The starting design was a nanobody modelled against CutA, a divalent-cation tolerance protein from Notoacmeibacter, where it lay across a helix, a strand and the loop between them. None of the binders described here was made or assayed, so all structures and outcomes are predictions.

Target sequence: MIEVHVTTHSRDTALKLAKDALGERLAACANIVDQITSLYWWEGQIEHDKESLVIFKTSKARADELTAFIIANHGYDLPAIIRHEEVIPTPEYRRWVHQETKADQ

Starting nanobody: QVQLVESGGGLVQAGGSLRLSCAASGRTSSVKIMGWFRQAPGKEREFVAAILLSSGSTYYADSVKGRFTISRDNAKNTVYLQMNSLKPEDTAVYYCAAFGFVPVTSPVKQLTIYWGQGTQVTVSS

A model of the two together, with the target as the first chain:
Amino acid sequence: MIEVHVTTHSRDTALKLAKDALGERLAACANIVDQITSLYWWEGQIEHDKESLVIFKTSKARADELTAFIIANHGYDLPAIIRHEEVIPTPEYRRWVHQETKADQ
Amino acid sequence: QVQLVESGGGLVQAGGSLRLSCAASGRTSSVKIMGWFRQAPGKEREFVAAILLSSGSTYYADSVKGRFTISRDNAKNTVYLQMNSLKPEDTAVYYCAAFGFVPVTSPVKQLTIYWGQGTQVTVSS
């Protein structure tokens, strides 16, 4: 099982991205952690933003397509995308994730 | 680690067509997605199109759907952007982008973006 983690600039963006990705069967589940504080280097200074974190649970078969979908739906504000490739859930949860991410559902 | 070279930009009249090319070289085995972004003067860089190299699945910004087509030649590590029915608002520097996952600590990977130098597209009215 694979988790794909992405930050978004707002909860509304996170919710739309999550709903659309699930609707395409690119992920079985998305958890949204709202109101995170992000600090990052930008043009020699530390910037400070409020963001949202989306945690997608998906299969190996759909992870690359999910990534392309995220890139296409973030446009000019490219997110940090982090992928955990060897996530080991309970066997029943793993089977459910694979079932829900099959194409032509 | 990945070098991208764009070509095919130029000046064209409104309603015309151009074909952009982007050749990737270097450590391309980690690259999963390639695409095009554009930046008009005084504006932020915006997404245009992307292609998933494994399946050929394509993605487009709403502003270019039906007019632009992204394609790939995996043997040449090259992607193309066919731009038809060009409008003055398509005038921008077009950047090729390659997206690959680079290990942070096993099994965690981070998406890394490689950029080309850009090619100018100018659409005259």

Residues are numbered sequentially along each chain, with no antibody numbering scheme. The binder's CDR3 ran beside the target strand, with P107, K109 and L111 forming backbone hydrogen bonds to target E85, R83 and I81, respectively. Binder V108 rested against target H84, and binder F99, F101 and L111 reached the helix at target T67 or I71. More of that helix, from target D64 to A72, was covered by K32 and I33 of CDR1 and by L52 and Y59 of CDR2. The framework also took part, with binder F47 against target A72 and binder F37 and W115 against L78 in the target loop. This design was the first running best.

The change I33V, in CDR1, was predicted to be tolerated, with no clear gain or loss. Isoleucine had touched T67 and A68 on the target helix, and valine, one carbon smaller, touched A68 and I71. Binder F37 shifted from target L78 to D77, which also gained a salt bridge with binder R45. Either branched side chain seemed able to cover this stretch of helix, and the starting design stayed in place.

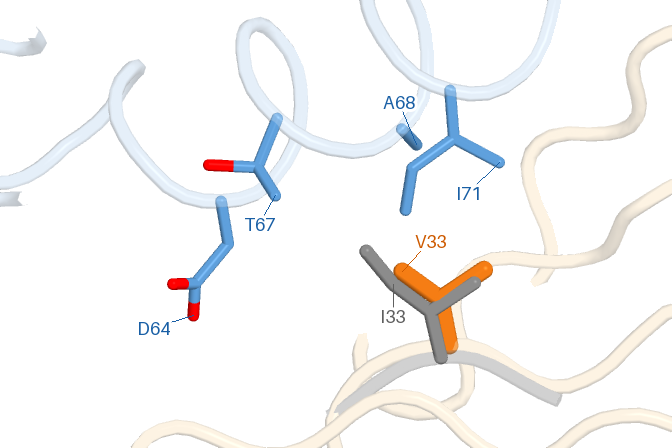
I33V beside target D64, T67, A68 and I71, with the old side chain in gray, the new one in orange and target residues in blue. Throughout, dashed lines are the polar contacts of just the one model drawn; some don't hold up in repeat predictions, and the text doesn't count them.

S57T, in CDR2, left the design about level by the score and was not kept. Serine had only grazed target E65, and threonine did the same, so the extra methyl group apparently found little to do. Binder F37 lost its contact with target L78 at no evident cost.

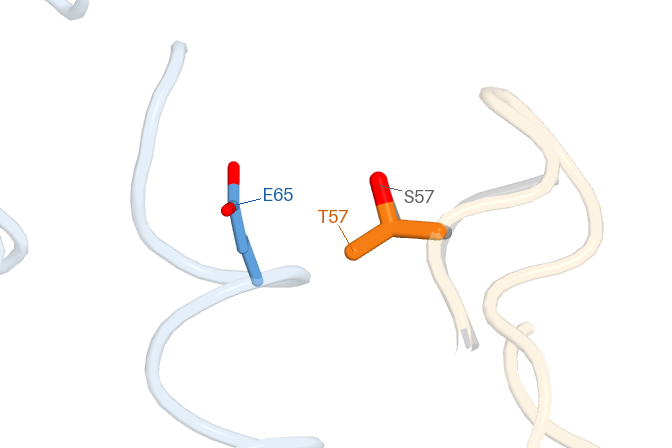
S57T shown with target E65.

With L52N, also in CDR2, the modelled interface deteriorated. Leucine had lain against target D64 and E65, whereas asparagine scarcely reached them. Binder S55 and S57 gained hydrogen bonds to target E65, and binder I33 met target I71, but these did not make up the difference. Even acidic residues have carbon atoms that a nonpolar neighbour can cover, and this close fit was probably what leucine supplied.

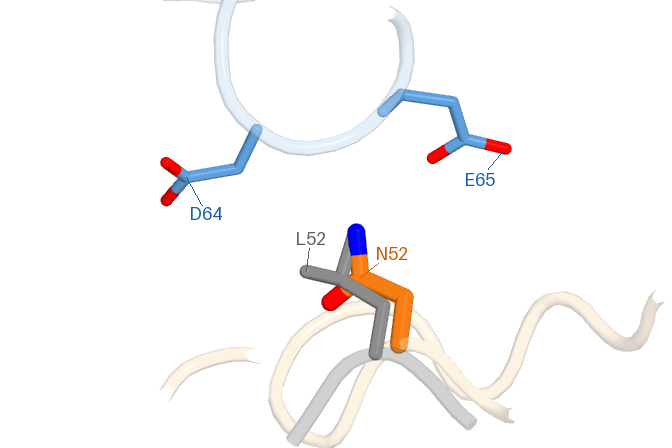
L52N next to target D64 and E65.

The CDR3 variant F101E/Q110W was inferior to the running best by the score. Phenylalanine had spanned target T67, I81 and R83. Glutamate formed a salt bridge with target R83 but also sat near the like charges of target D64 and E85. Tryptophan at binder position 110 only brushed target I81, as glutamine had. Lost nonpolar contact and charge repulsion may have outweighed the new bridge, although the effects of the two changes could not be separated.

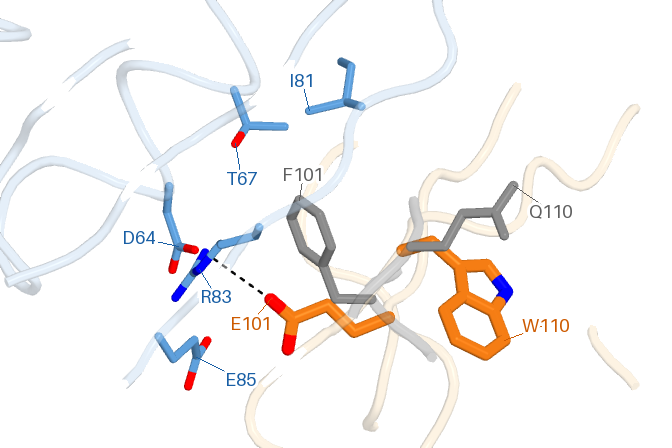
F101E/Q110W among target D64, T67, I81, R83 and E85.

F101L alone was predicted to leave binding about the same. Leucine kept the contact with target R83 and gave up those with T67 and I81, while the salt bridge from binder K109 to target E85 also lapsed. The aromatic ring therefore appeared dispensable when a nonpolar side chain replaced it. The starting design remained the running best.

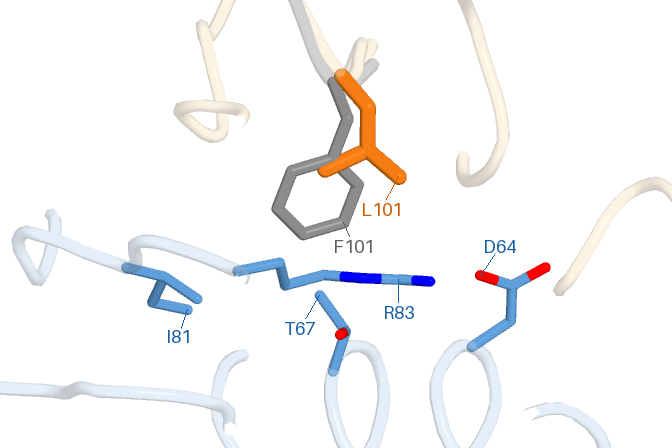
F101L with target D64, T67, I81 and R83.

L52Y/F99Y was predicted to weaken binding greatly. Binder L52 had sat against target D64 and E65, and binder F99 against target I71. With both tyrosines present, the nanobody could not be placed reliably on the target, so there were no new contacts to interpret. A bulky ring at 52 or a buried hydroxyl at 99 might have been responsible, but both ideas were conjecture.

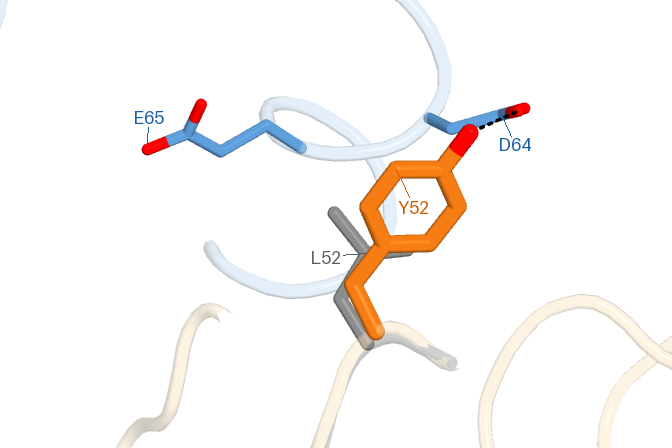
The L52Y change near target D64 and E65.

F99H/L111S, within CDR3, was far inferior by the score. In the running best, both original side chains touched target I71, and the leucine also met target T67 and I81. This variant too gave no trustworthy binding arrangement. Polar replacements would plausibly suit that largely hydrophobic patch poorly, though neither could be singled out.

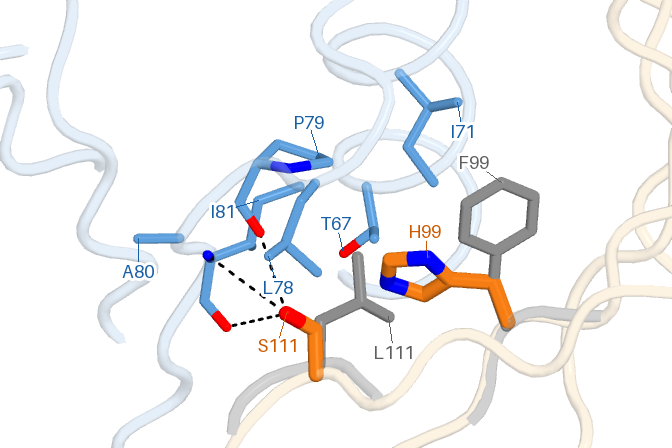
F99H/L111S with target T67, I71, L78, P79, A80 and I81.

The pair Y59E/L111I was predicted to be damaging. In CDR2, tyrosine had covered target A68, F69 and A72, and glutamate no longer reached A68. In CDR3, isoleucine preserved the backbone hydrogen bond to target I81 and the contacts with T67 and I81, but lost target I71. Each change thus uncovered part of the helix, which may explain the result, and neither was kept.

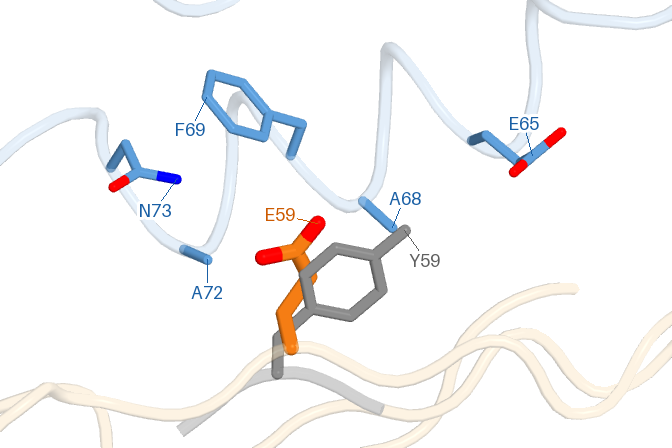
The Y59E change facing target E65, A68, F69, A72 and N73.

With P107S, in CDR3, the modelled interface improved. Serine made the same backbone hydrogen bond to target E85 and the same contact with target E86 as proline. Elsewhere, binder I33 gained target I71 and binder K32 lost target D64. These contacts did not readily explain the gain, though removing proline's ring may have let the backbone settle more comfortably beside the target. The P107S variant became the running best.

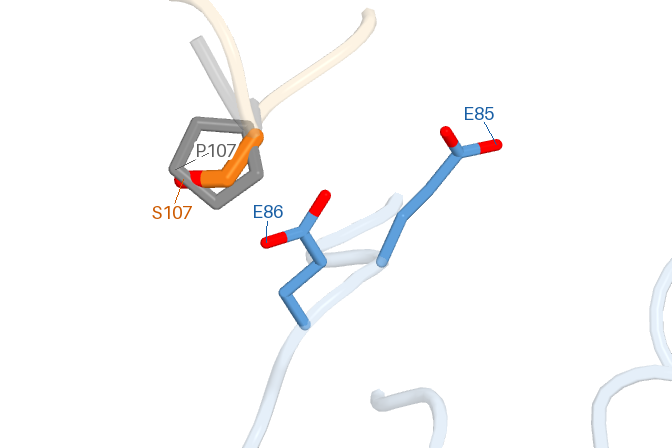
P107S alongside target E85 and E86.

On this new background, the charge reversal K109E was predicted to be tolerated, without benefit. Lysine had formed a salt bridge with target E85. Glutamate paired with target R83 instead, while remaining close to the like charge of E85, and the backbone hydrogen bond to R83 persisted. With target residues of both signs nearby, this CDR3 position could apparently find a partner either way. Lysine was retained.

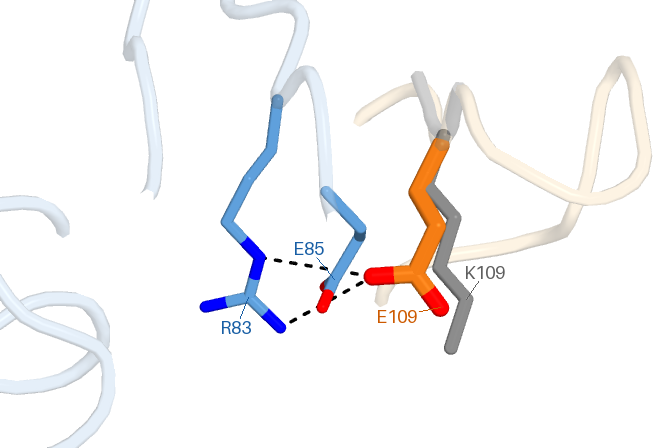
K109E with target R83 and E85.

S107K/L111F was predicted to weaken binding. Both new residues kept the partners of the old ones, lysine at target E85 and E86 and phenylalanine at target T67, I71 and I81, with the backbone hydrogen bonds intact. The visible loss was the salt bridge between binder K109 and target E85, but that had disappeared in earlier variants without penalty. The contacts left the decline unexplained, and the running best stood.

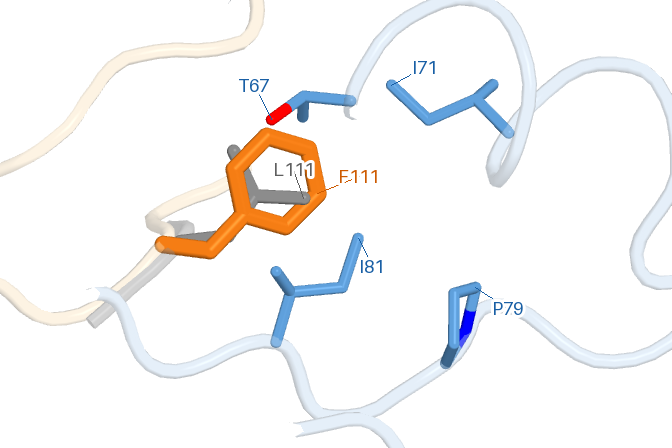
The L111F change against target T67, I71, P79 and I81.

S57K/I113A was predicted to be advantageous. Serine in CDR2 had made no lasting contact, whereas lysine lay along target E65 and formed salt bridges with both E65 and E24. In CDR3, alanine largely gave up the contact that isoleucine had made with target L78. A long, positive side chain suited the acidic patch chemically, but the smaller residue at 113 could also have eased the fit, so the credit could not be assigned. Both changes joined P107S in the running best.

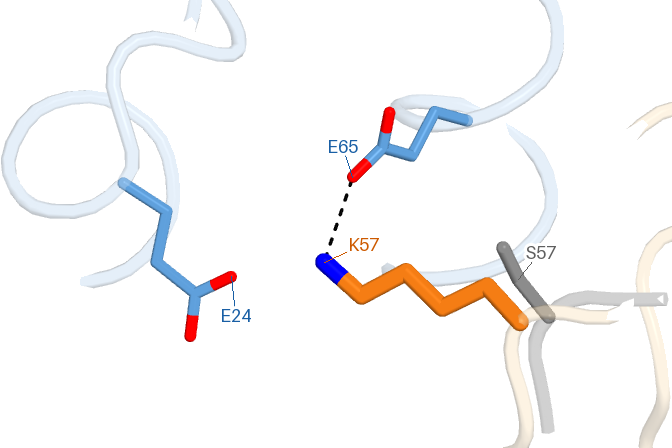
The S57K change with target E24 and E65.

The combination I33V/F101L was superior to that design by the score. As before, valine exchanged target T67 for I71 while keeping A68, and leucine touched only target R83. Around them, binder K32 gained a salt bridge with target D64, binder L111 reached target P79 and binder A113 settled against target L78, while binder K109 lost its bridge to target E85. Each change had been neutral alone in the starting design, so the benefit seemed to depend on their pairing or on the changes adopted since. Both were carried forward.

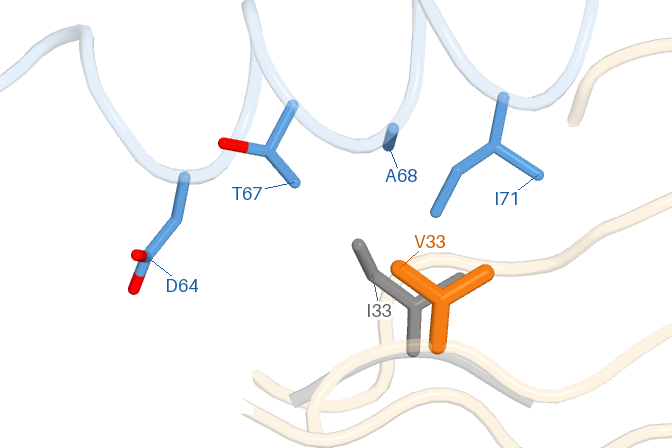
The I33V change among target D64, T67, A68 and I71.

With V108T/L111A, the modelled interface deteriorated sharply. Valine had rested on target H84, but threonine only skimmed target I82, R83 and H84. Alanine held on to target I81, backbone hydrogen bond included, yet lost leucine's contacts with target I71, L78 and P79. Binder S107 also came away from target E86. The pair was not kept, and it suggested that backbone pairing was insufficient without nonpolar side chains to fill the space beside it.

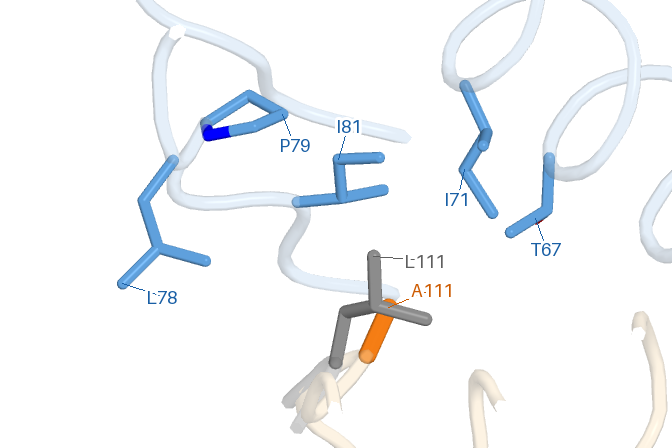
The L111A change with target T67, I71, L78, P79 and I81.

The single change F99L was predicted to be damaging. Leucine touched target I71 and L78, just as phenylalanine did in the running best, but the surroundings shifted. Binder F37 and W115 lost target D77 and binder L111 lost target P79, while binder F47 gained target I71. The larger, flat ring probably filled this space better and helped hold its neighbours against the target loop. Phenylalanine stayed.

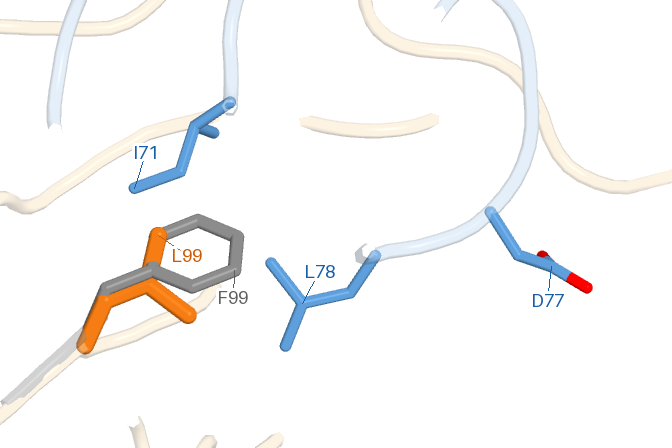
F99L near target I71, D77 and L78.

A113L was predicted to weaken binding by a large margin. Leucine contacted target L78, as alanine had. However, the salt bridges from binder K32 to target D64 and from binder R45 to target D77 were lost, as was the contact between binder S107 and target E86, although binder L111 regained target T67. Such scattered effects suggested that the extra bulk altered how the whole nanobody sat. That reading agreed with the earlier gain when isoleucine at this position became alanine alongside S57K.

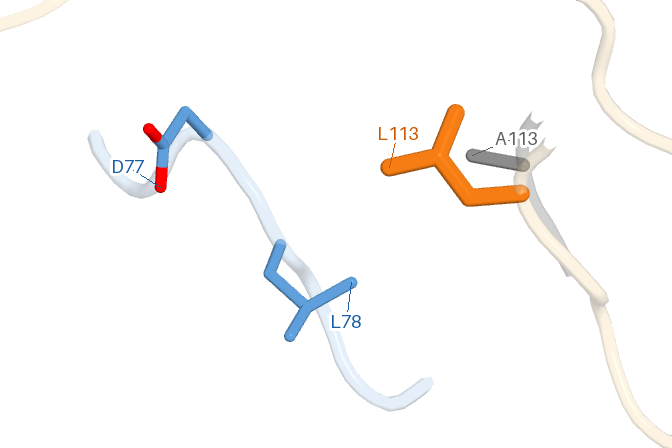
A113L beside target D77 and L78.

L52Q/L101E was far inferior to the running best by the score. Leucine at 52 had covered target D64, E65 and A68, and glutamine kept only D64. At 101, glutamate replaced leucine's contact with target R83 by a salt bridge, but brought a negative charge near target D64, which lost its bridge to binder K32. Binder K109 recovered its bridge to target E85 without rescuing the design. The result resembled those of earlier polar replacements at both positions, though each change's share was unknown.

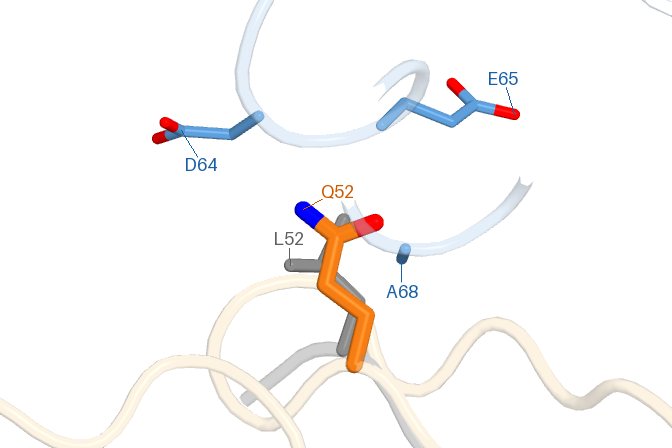
The L52Q change with target D64, E65 and A68.

The best design overall was therefore I33V/S57K/F101L/P107S/I113A. It was far superior to the starting nanobody by the score, and its interface was modelled with confidence.

Final nanobody: QVQLVESGGGLVQAGGSLRLSCAASGRTSSVKVMGWFRQAPGKEREFVAAILLSSGKTYYADSVKGRFTISRDNAKNTVYLQMNSLKPEDTAVYYCAAFGLVPVTSSVKQLTAYWGQGTQVTVSS

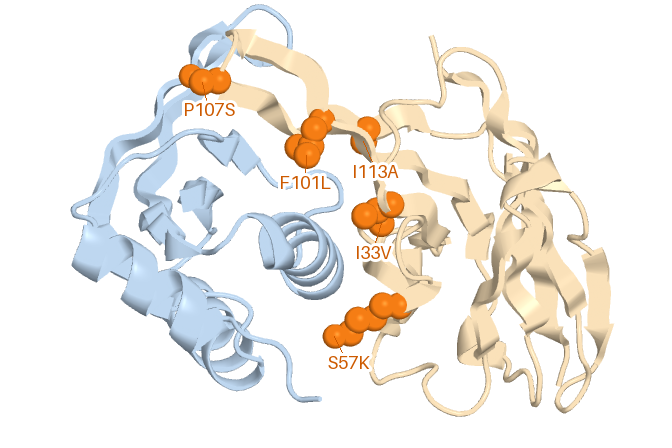
The whole final complex, with the target in pale blue, the binder in pale orange and the side chains that differ from the start as orange spheres.

Taken together, the predictions favored a binder that paired its backbone at positions 107, 109 and 111 with target E85, R83 and I81, and covered the neighbouring hydrophobic patch of target I71, L78, P79 and I81. There, phenylalanine was preferred to leucine at binder position 99. Leucine at 111 and valine at 108 were best left alone, although they were only ever replaced along with another residue. Serine was preferred to proline at 107, and either charge was accepted at 109.

Along the target helix, the predictions favored binder leucine at 52, a retained tyrosine at 59, and the smaller nonpolar pair of valine at 33 and leucine at 101. The best design met the surrounding acidic residues with positive side chains: binder K32 at target D64, binder R45 at target D77, and binder K57, introduced together with A113, at target E24 and E65. The clearest things to avoid were a bulky leucine in place of alanine at binder position 113 and a polar residue at 52. Paired changes also argued against glutamate at 59 or 101, and against small or polar replacements in the hydrophobic centre formed by 99 and 111.